Mutations in a minibinder against Schizosaccharomyces pombe C9E9.15

The target is uncharacterized protein C9E9.15 from Schizosaccharomyces pombe.

Target sequence: MLVLFGQPENWHEQDFRAVDDRVRGGSSISHLTEEKDSDGKSRAKFWGTLDTKTLGGAGFCSQATNIKDRTWNLKEFKGIELDIAKSDSYKYTFIIKDCHQDWETSDEKSSLSYEYDFTPIYSKEDQVVSIPFSEFKPTYRGRPVEGAPELDVSKITQFSIMIRSFFNSQSGDYELVLNSIRAIPKNVPFTTHKMSNEKQRLFDDYEKEIAGGSWCICQ

Starting binder sequence: PDLDNLNPEEFAEYIRQAAERVKSMTIEESGKLIEKVIPVAMKKGTFTREQADALAQLLKVFAQKHKGEPGAEEGLSIRLAQFKFLIMLLP

This is the structural model for those sequences.
């Protein structure tokens, strides 16, 4: 495991900057603040307010890496691990930018991104989100794009964490506390979440009842 | 009411009553109600079949009420992921 940010090292707030929907006239606010856990270890709190009223159902806020001339070469790695100390129930997005961030820009404020959406469980205990690089999806202006180049993990230029409204699906005060962000070496298995066959069938039956079986259901 | 202090049967009844209330709510109000319920269930660390049936009904009513509204599909997918985790807590 390569530590990108956080434990066993300290988080440094100056390594991040807010990229909030104020750039589009919104009212959402993000912060990234360093705090200590009960053992005195550094952790980062991503928190603030996601507002959807100002932009009529839209909203986003994020903390992006802001380290001059910093790039990452993760060629020997296969994915990202988020070690989460505390979470609410909101849906978050982890974002990577590479050397292609200027791809097809007709607007200086927009760039190509590679995104992964995840919903951590409300928990007072640590949890791990493991993300293969192959699971990141190319997006432009918050929308999936076709014909985008493959993510070049040898020339990563930025990482970000974001919360967005998903068009009125969520809003309000949010908090996600991270112990670390790490890169997963190719020779390390991903953490898998296993459910018994019986419980999986039970969930599938409920899902069909709720959604009629034809809705696209996110994992 | 303090949802943390409800016994399992009282909590299931609260969830059933929430399903009735969603029928007259906006998508924002429905989402806030569900956000109130699901974290309580997760914090308790236990889950009963009665509560699962009640929560499934609440999510079904949400899906029916808000079908075709902007954000309804994404809101439902978030809640189904959370419901899947709660199913893992069943005995």
């Amino acid at each position: 495991m390569l530590v990108l940010f956080g434990q066993p090292e300290n988080w440094h707030e100056q390594d991040f900057r807010a990229v909030d929907d104020r750039v589009r006239g919104g009212s959402s606010i993000s912060h990234l603040t360093e705090e200590k856990d009960s053992d005195g270890k550094s952790r980062a709190k991503f928190w603030g307010t996601l507002d959807t009223k100002t932009l009529g159902g839209a909203g986003f806020c994020s903390q992006a890496t802001n380290i001059k001339d910093r790039t990452w070469n993760l060629k020997e790695f296969k994915g990202i691990e988020l070690d989460i100390a505390k979470s609410d129930s909101y849906k978050y997005t982890f974002i990577i930018k590479d050397c292609h961030q200027d791809w097809e820009t007709s607007d200086e404020k927009s760039s190509l991104s590679y995104e992964y959406d995840f919903t951590p469980i409300y928990s007072k205990e640590d949890q791990v989100v493991s993300i293969p690089f192959s699971e990141f999806k190319p997006t432009y202006r918050g929308r999936p794009v076709e014909g985008a180049p493959e993510l070049d993990v040898s020339k990563i230029t930025q990482f970000s964490i974001m919360i967005r409204s998903f068009f009125n699906s969520q809003s309000g005060d949010y908090e996600l506390v991270l112990n670390s962000i790490r890169a997963i070496p190719k020779n390390v298995p991903f953490t898998t979440h296993k459910m018994s066959n019986e419980k999986q069938r039970l969930f599938d039956d409920y899902e069909k009842e709720i959604a009629g079986g034809s809705w696209c259901i996110c994992q | 009411p303090d949802l943390d202090n409800l016994n399992p049967e009282e909590f299931a009844e609260y969830i059933r009553q929430a399903a009735e209330r969603v029928k007259s709510m906006t998508i924002e109000e429905s989402g806030k109600l569900i956000e109130k319920v699901i974290p309580v269930a997760m914090k308790k660390g236990t889950f009963t079949r009665e509560q699962a049936d009640a929560l499934a009904q609440l999510l079904k009513v949400f899906a029916q009420k808000h079908k075709g509204e902007p954000g309804a599909e994404e809101g439902l997918s978030i809640r189904l992921a959370q419901f899947k985790f709660l199913i893992m807590l069943l005995p």

All structures and binding outcomes here are computed predictions, not experimental measurements.

Design 1. E28D shortens a glutamate in binder helix 2 that rests against the target's Asn168. With it applied, predicted binding is maintained, and the starting design remains the incumbent. Asp28 has no stable contact, suggesting that touching Asn168 contributes little.

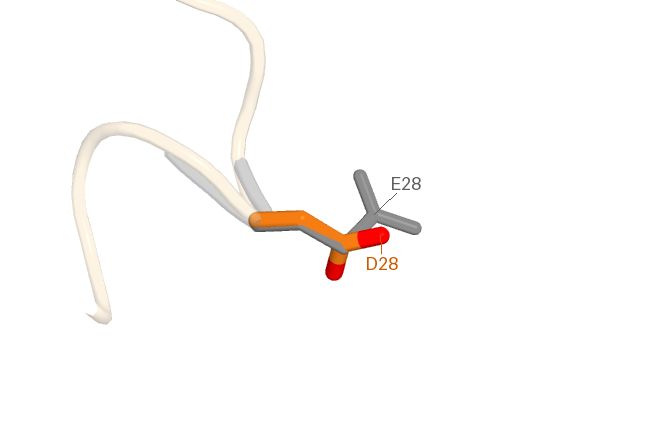
E28D, with the old side chain gray and the new orange; target residues, blue in other close-ups, are too distant to appear. Throughout, dashed lines are the polar contacts of just the one model drawn; the text follows the consensus of the predictions, so the two can differ.

Design 2. A81Q replaces a helix 4 alanine that lacks a steady target partner. Recognition is expected to continue unaltered, and the mutation is dropped. Gln81 hydrogen-bonds to the target's Thr119, perhaps only repaying the cost of displacing water.

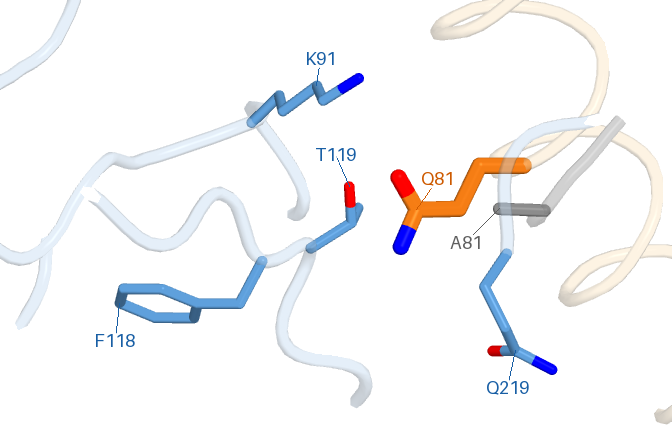
A81Q beside target Lys91, Phe118, Thr119 and Gln219.

Design 3. E35F changes a helix 2 residue grazing the target's Tyr90 and Gln170, and K84V a helix 4 residue lying against its Met195 and Phe203. Modelled binding is as strong as the incumbent's, and neither is kept. Phe35 settles onto the pair it grazed, while Val84 retains both partners, which apparently need no positive charge.

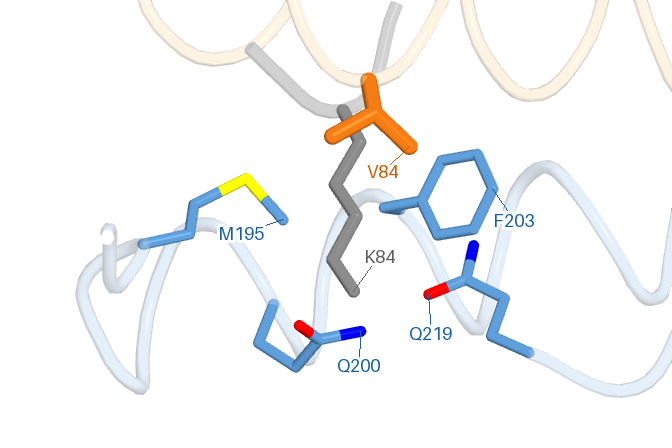
K84V beside target Met195, Gln200 and Phe203.

Design 4. K43F in helix 2 accompanies L76F and M88Q in helix 4. On the target, Lys43 touches Tyr122, Leu76 touches Ile210 and Trp215, and Met88 touches His193 and Met195. Predicted affinity comes out behind the incumbent's. Both phenylalanines preserve their positions' contacts, but Gln88 loses His193 and the binder's Leu80 loses Ile210. Poorer packing may be responsible, though no single mutation can be blamed.

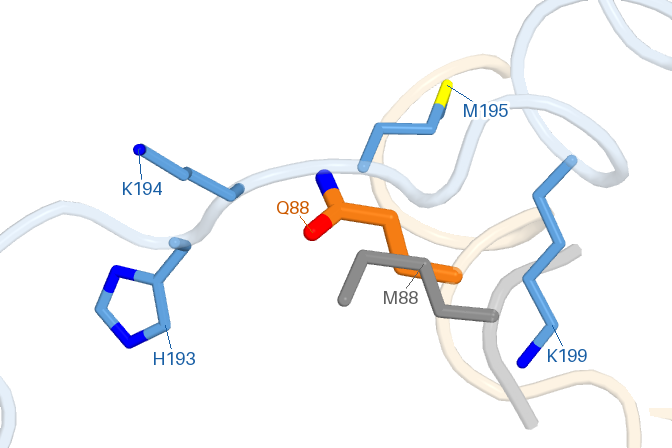
M88Q beside target His193, Met195 and Lys199.

Design 5. F85Q removes a helix 4 aromatic ring that leans on the target's Ile121. With it applied, predicted binding is slightly enhanced, and this design becomes the incumbent. Gln85 still meets Ile121, while the binder's Ala63 and Ala72 reach target Trp215 and its Lys67 hydrogen-bonds to target Ser214. A less bulky side chain may let the binder seat better.

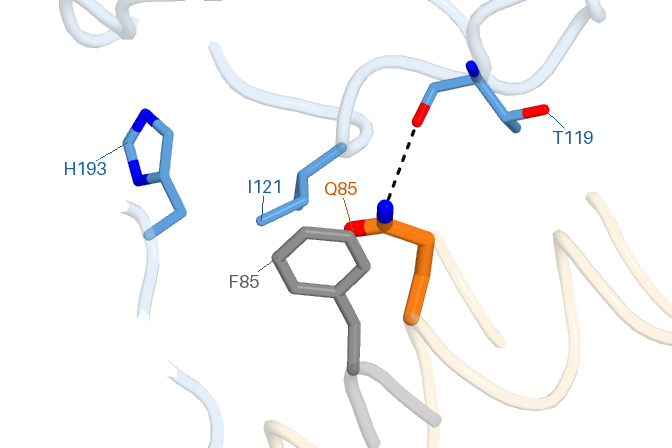
F85Q beside target Thr119, Ile121 and His193.

Design 6. A56W alters a helix 3 alanine against the target's Tyr206 and Ile210, and S77V a helix 4 serine hydrogen-bonded to the target's Cys218 backbone. Should both be made, recognition is predicted to deteriorate sharply. No reliable binding arrangement emerges. Tryptophan may crowd a tight site, and valine lacks serine's hydroxyl, but these effects are not separated.

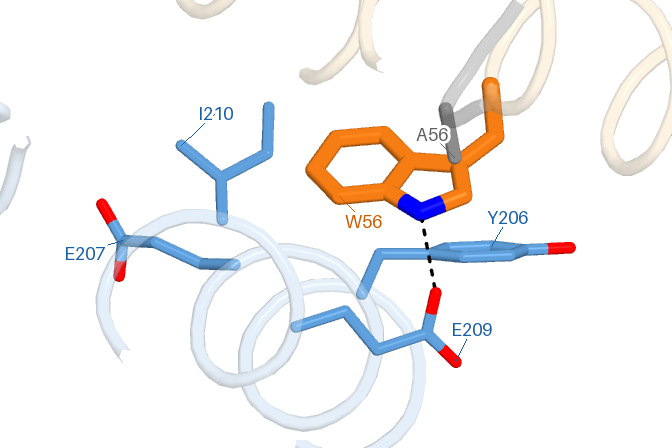
A56W beside target Tyr206, Glu207, Glu209 and Ile210.

Design 7. K67V replaces a loop lysine that hydrogen-bonds to the target's Ser214 and lies along its Trp215. Computed binding is as strong as in the incumbent, which stays. Val67 keeps only the Trp215 contact, so the hydrogen bond seems dispensable.

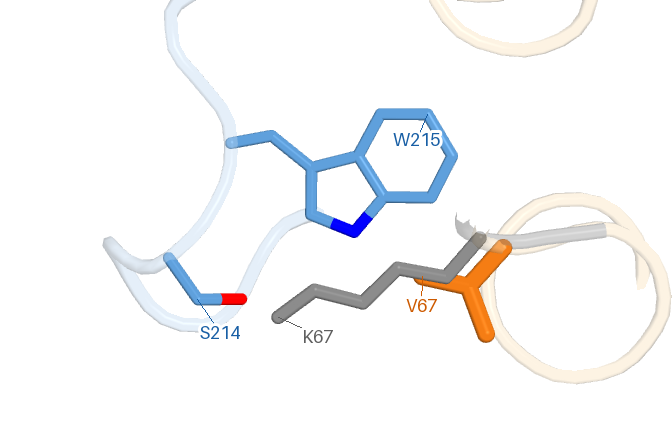
K67V beside target Ser214 and Trp215.

Design 8. K60F in helix 3 joins K84F and I87Q in helix 4. Lys60 contacts target Ile210, Lys84 target Met195 and Phe203, and Ile87 target Met195, Lys199 and Tyr206. Predicted affinity comes out far behind the incumbent's. The complex cannot be modelled with confidence, leaving no contacts to interpret. Added bulk, or a polar amide on this largely nonpolar surface, could be the cause.

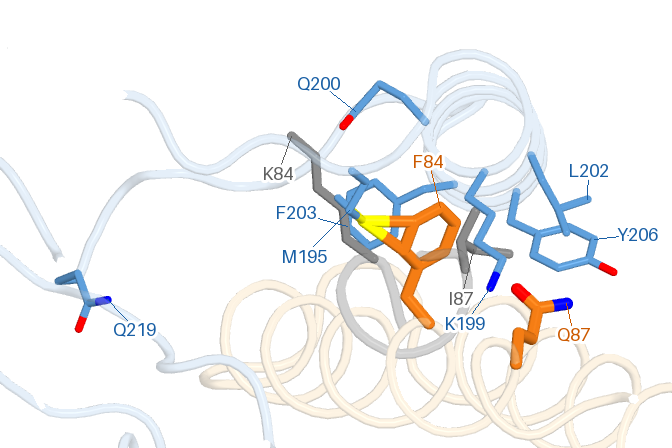
K84F and I87Q beside target Met195, Lys199, Phe203 and Tyr206.

Design 9. R79Y replaces a helix 4 arginine hydrogen-bonded to the target's Ser169 backbone. With it applied, binding is predicted to be maintained, and the incumbent stands. Tyr79 only brushes Ser169, but a new hydrogen bond from binder Glu28 to target Asn168 may compensate.

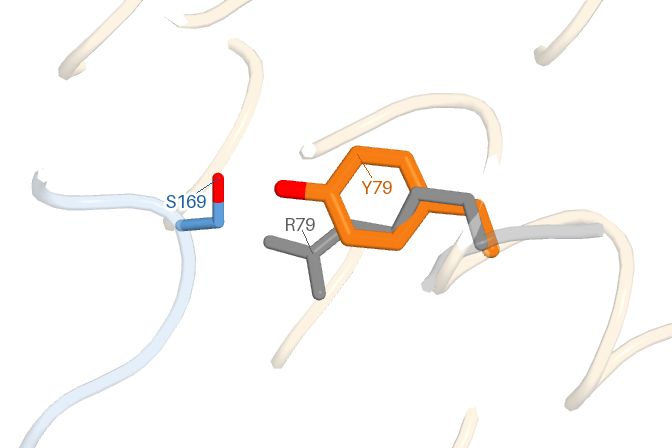
R79Y beside target Ser169.

Design 10. A52Y, D53Y and L59F change helix 3, where Ala52 touches the target's Tyr206, Asp53 hydrogen-bonds to it, and Leu59 meets target Ile210. Should all three be made, recognition is expected to deteriorate. Tyr52 shifts to target Leu202, Tyr53 finds no steady partner, and Phe59 merely grazes Tyr206. Together, the rings probably spoil this helix's close fit.

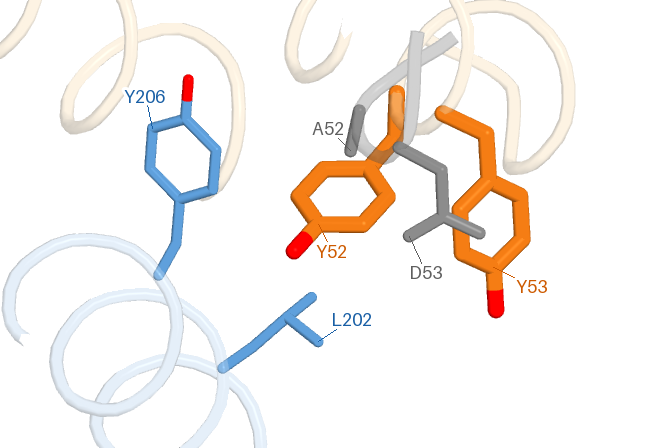
A52Y and D53Y beside target Leu202 and Tyr206.

Design 11. K84R exchanges the helix 4 lysine on the target's Met195 and Phe203. Modelled binding is as strong as the incumbent's, so lysine stays. Arg84 keeps both contacts and hydrogen-bonds to target Gln200. The packing shared by lysine, valine and arginine may matter more than that extra bond.

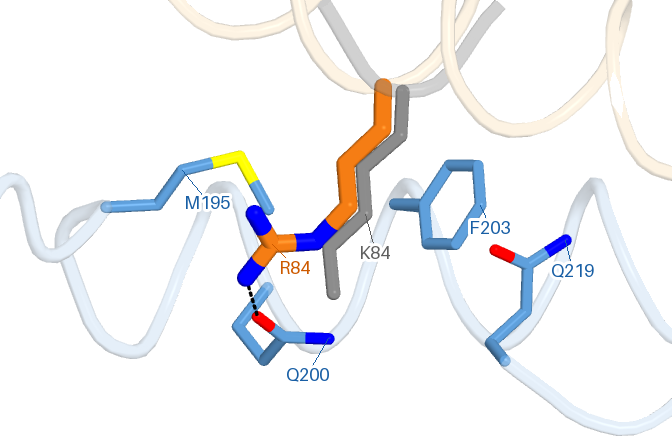
K84R beside target Met195, Gln200 and Phe203.

Design 12. Q85I replaces the helix 4 glutamine against the target's Ile121. Predicted affinity comes out even, and glutamine is retained. Ile85 also contacts Ile121, suggesting that the earlier gain reflects removing the ring more than adding polarity.

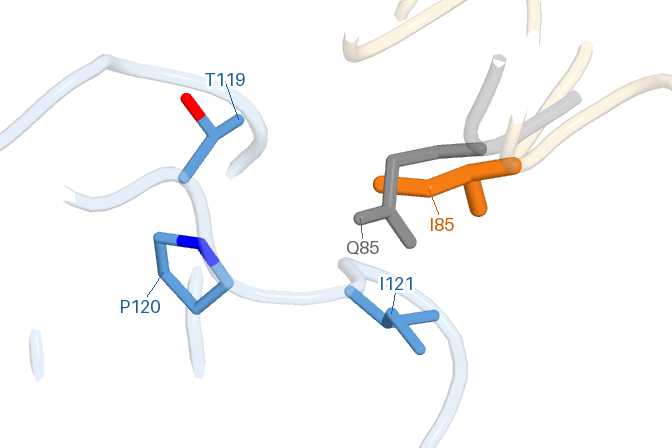
Q85I beside target Thr119, Pro120 and Ile121.

Design 13. A52M in helix 3 and F83L in helix 4 change two residues touching the target's Tyr206; Phe83 also touches target Ile210. With both applied, predicted binding is enhanced, giving a new incumbent. Met52 and Leu83 both meet Tyr206, while binder Ile87 gains target Leu202 and Phe203, and binder Leu80 gains target Glu207. Redistributing nonpolar bulk plausibly lets the helices nest more closely.

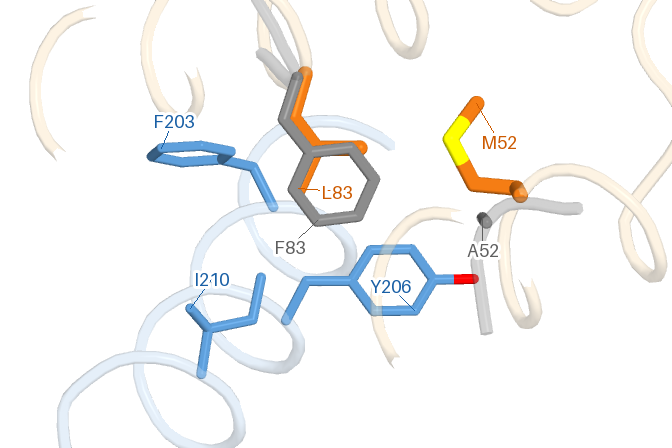
F83L and A52M beside target Phe203, Tyr206 and Ile210.

Design 14. P39E replaces a helix 2 proline that scarcely reaches the target's Ser89. Recognition is predicted to improve slightly, and the mutation is carried forward. Glu39 has no stable partner and nearby contacts are lost, so contacts do not explain the gain. Removing proline may steady the helix.

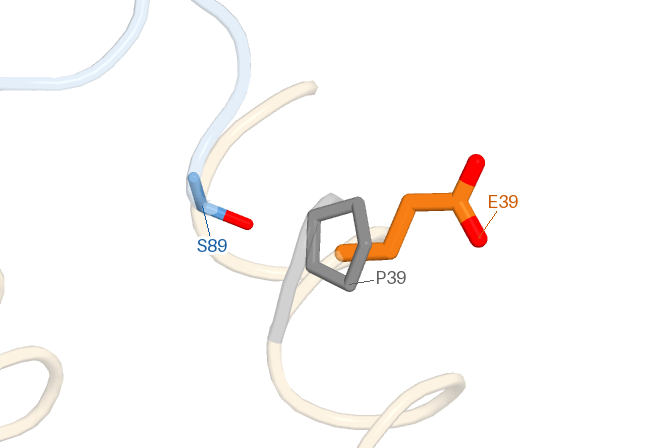
P39E beside target Ser89.

Design 15. I27K changes a helix 2 residue without steady target contact, and A81Q a helix 4 residue now grazing target Thr119. Computed binding is as strong as the incumbent's, and neither is adopted. Lys27 hydrogen-bonds to the target's Phe167 backbone, while Gln81 skims its Thr119 and Gln219, apparently too little to matter.

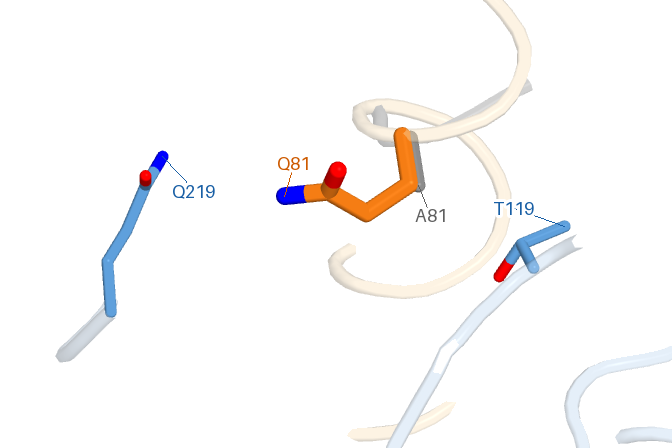
A81Q beside target Thr119 and Gln219.

Design 16. M52A reverts the helix 3 methionine on target Tyr206, and E73R reverses the charge of a helix 4 residue on target Trp215. Predicted affinity comes out even, leaving the incumbent in place. Both contacts persist, and Arg73 hydrogen-bonds to the target's Cys216 backbone. F83L may therefore have driven the gain in design 13, unless Arg73 masks a loss here.

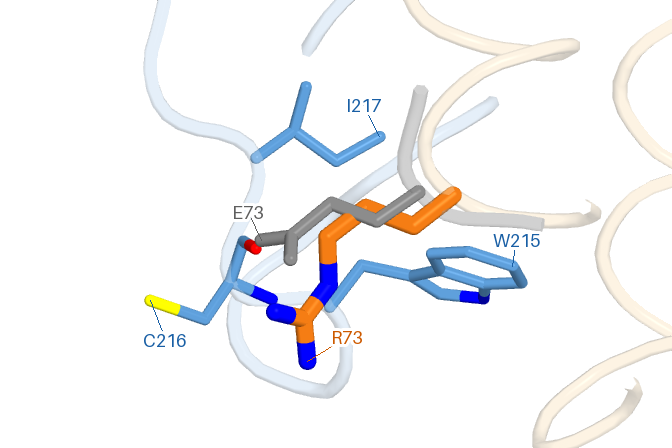
E73R beside target Trp215, Cys216 and Ile217.

Design 17. I27K in helix 2 combines with E73R and Q85N in helix 4. Ile27 lacks a steady partner, Glu73 rests on target Trp215, and Gln85 touches target Ile121 and hydrogen-bonds to the neighbouring Pro120 backbone. With these applied, predicted binding is greatly enhanced, and all three are kept. Lys27 hydrogen-bonds to the target's Ser169 and the backbone of its Phe167 and Asn168. Arg73 stays on Trp215, Asn85 adds a hydrogen bond to the target's Thr119 backbone, and binder Glu39 now bonds to target Ser89. Better anchoring of the target's loops is the likely reason. Only Q85N is previously untested, but the mutations may act together.

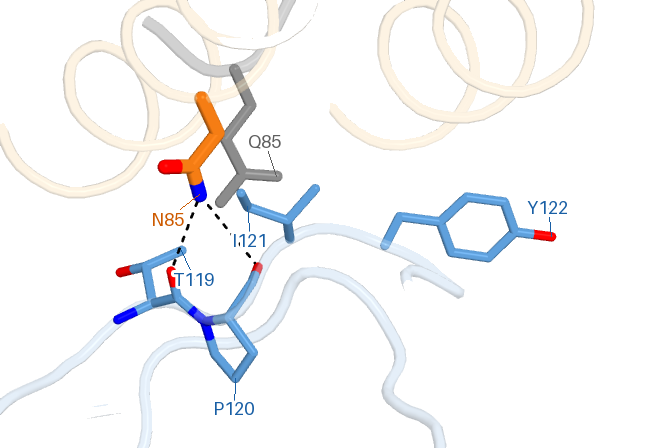
Q85N beside target Thr119, Pro120, Ile121 and Tyr122.

Design 17 is the best overall and is predicted to bind far better than the start. It carries I27K, P39E, A52M, E73R, F83L and F85N.

Final binder sequence: PDLDNLNPEEFAEYIRQAAERVKSMTKEESGKLIEKVIEVAMKKGTFTREQMDALAQLLKVFAQKHKGEPGAREGLSIRLAQLKNLIMLLP

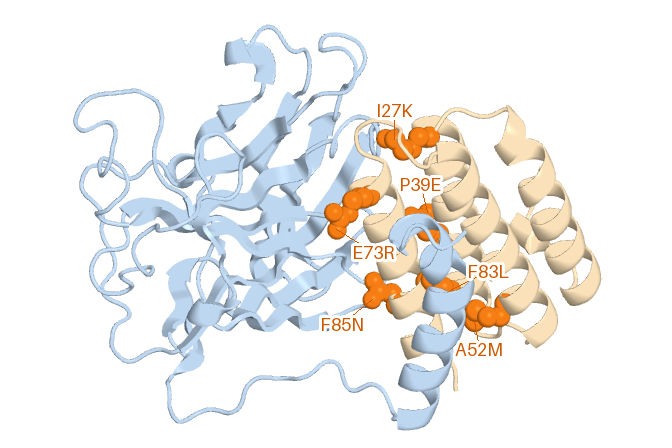
The final complex, with the target pale blue, the binder pale orange and side chains that differ from the start as orange spheres.

The predictions favor a binder whose helices 3 and 4 fit closely over the target's Met195, Phe203, Tyr206, Ile210 and Trp215. On the binder, this means a small alanine at 56, aliphatic side chains at 59, 76, 80, 83, 87 and 88, and Asp53 hydrogen-bonding to target Tyr206. Binder positions 67, 73 and 84 appear tolerant of changes in charge when their packing survives.

Against the target's loops, the predictions favor polar side chains that can reach backbone groups: binder Lys27 near target Phe167 to Ser169, Glu39 near target Ser89, and a compact Asn85 near target Thr119 to Ile121. These are favored in combination, whereas an added hydrogen bond often leaves predicted affinity unchanged. The main thing to avoid is loading the helical contact face with aromatic bulk while removing existing hydrogen bonds or nonpolar side chains, a pattern shared by every design predicted to bind more weakly.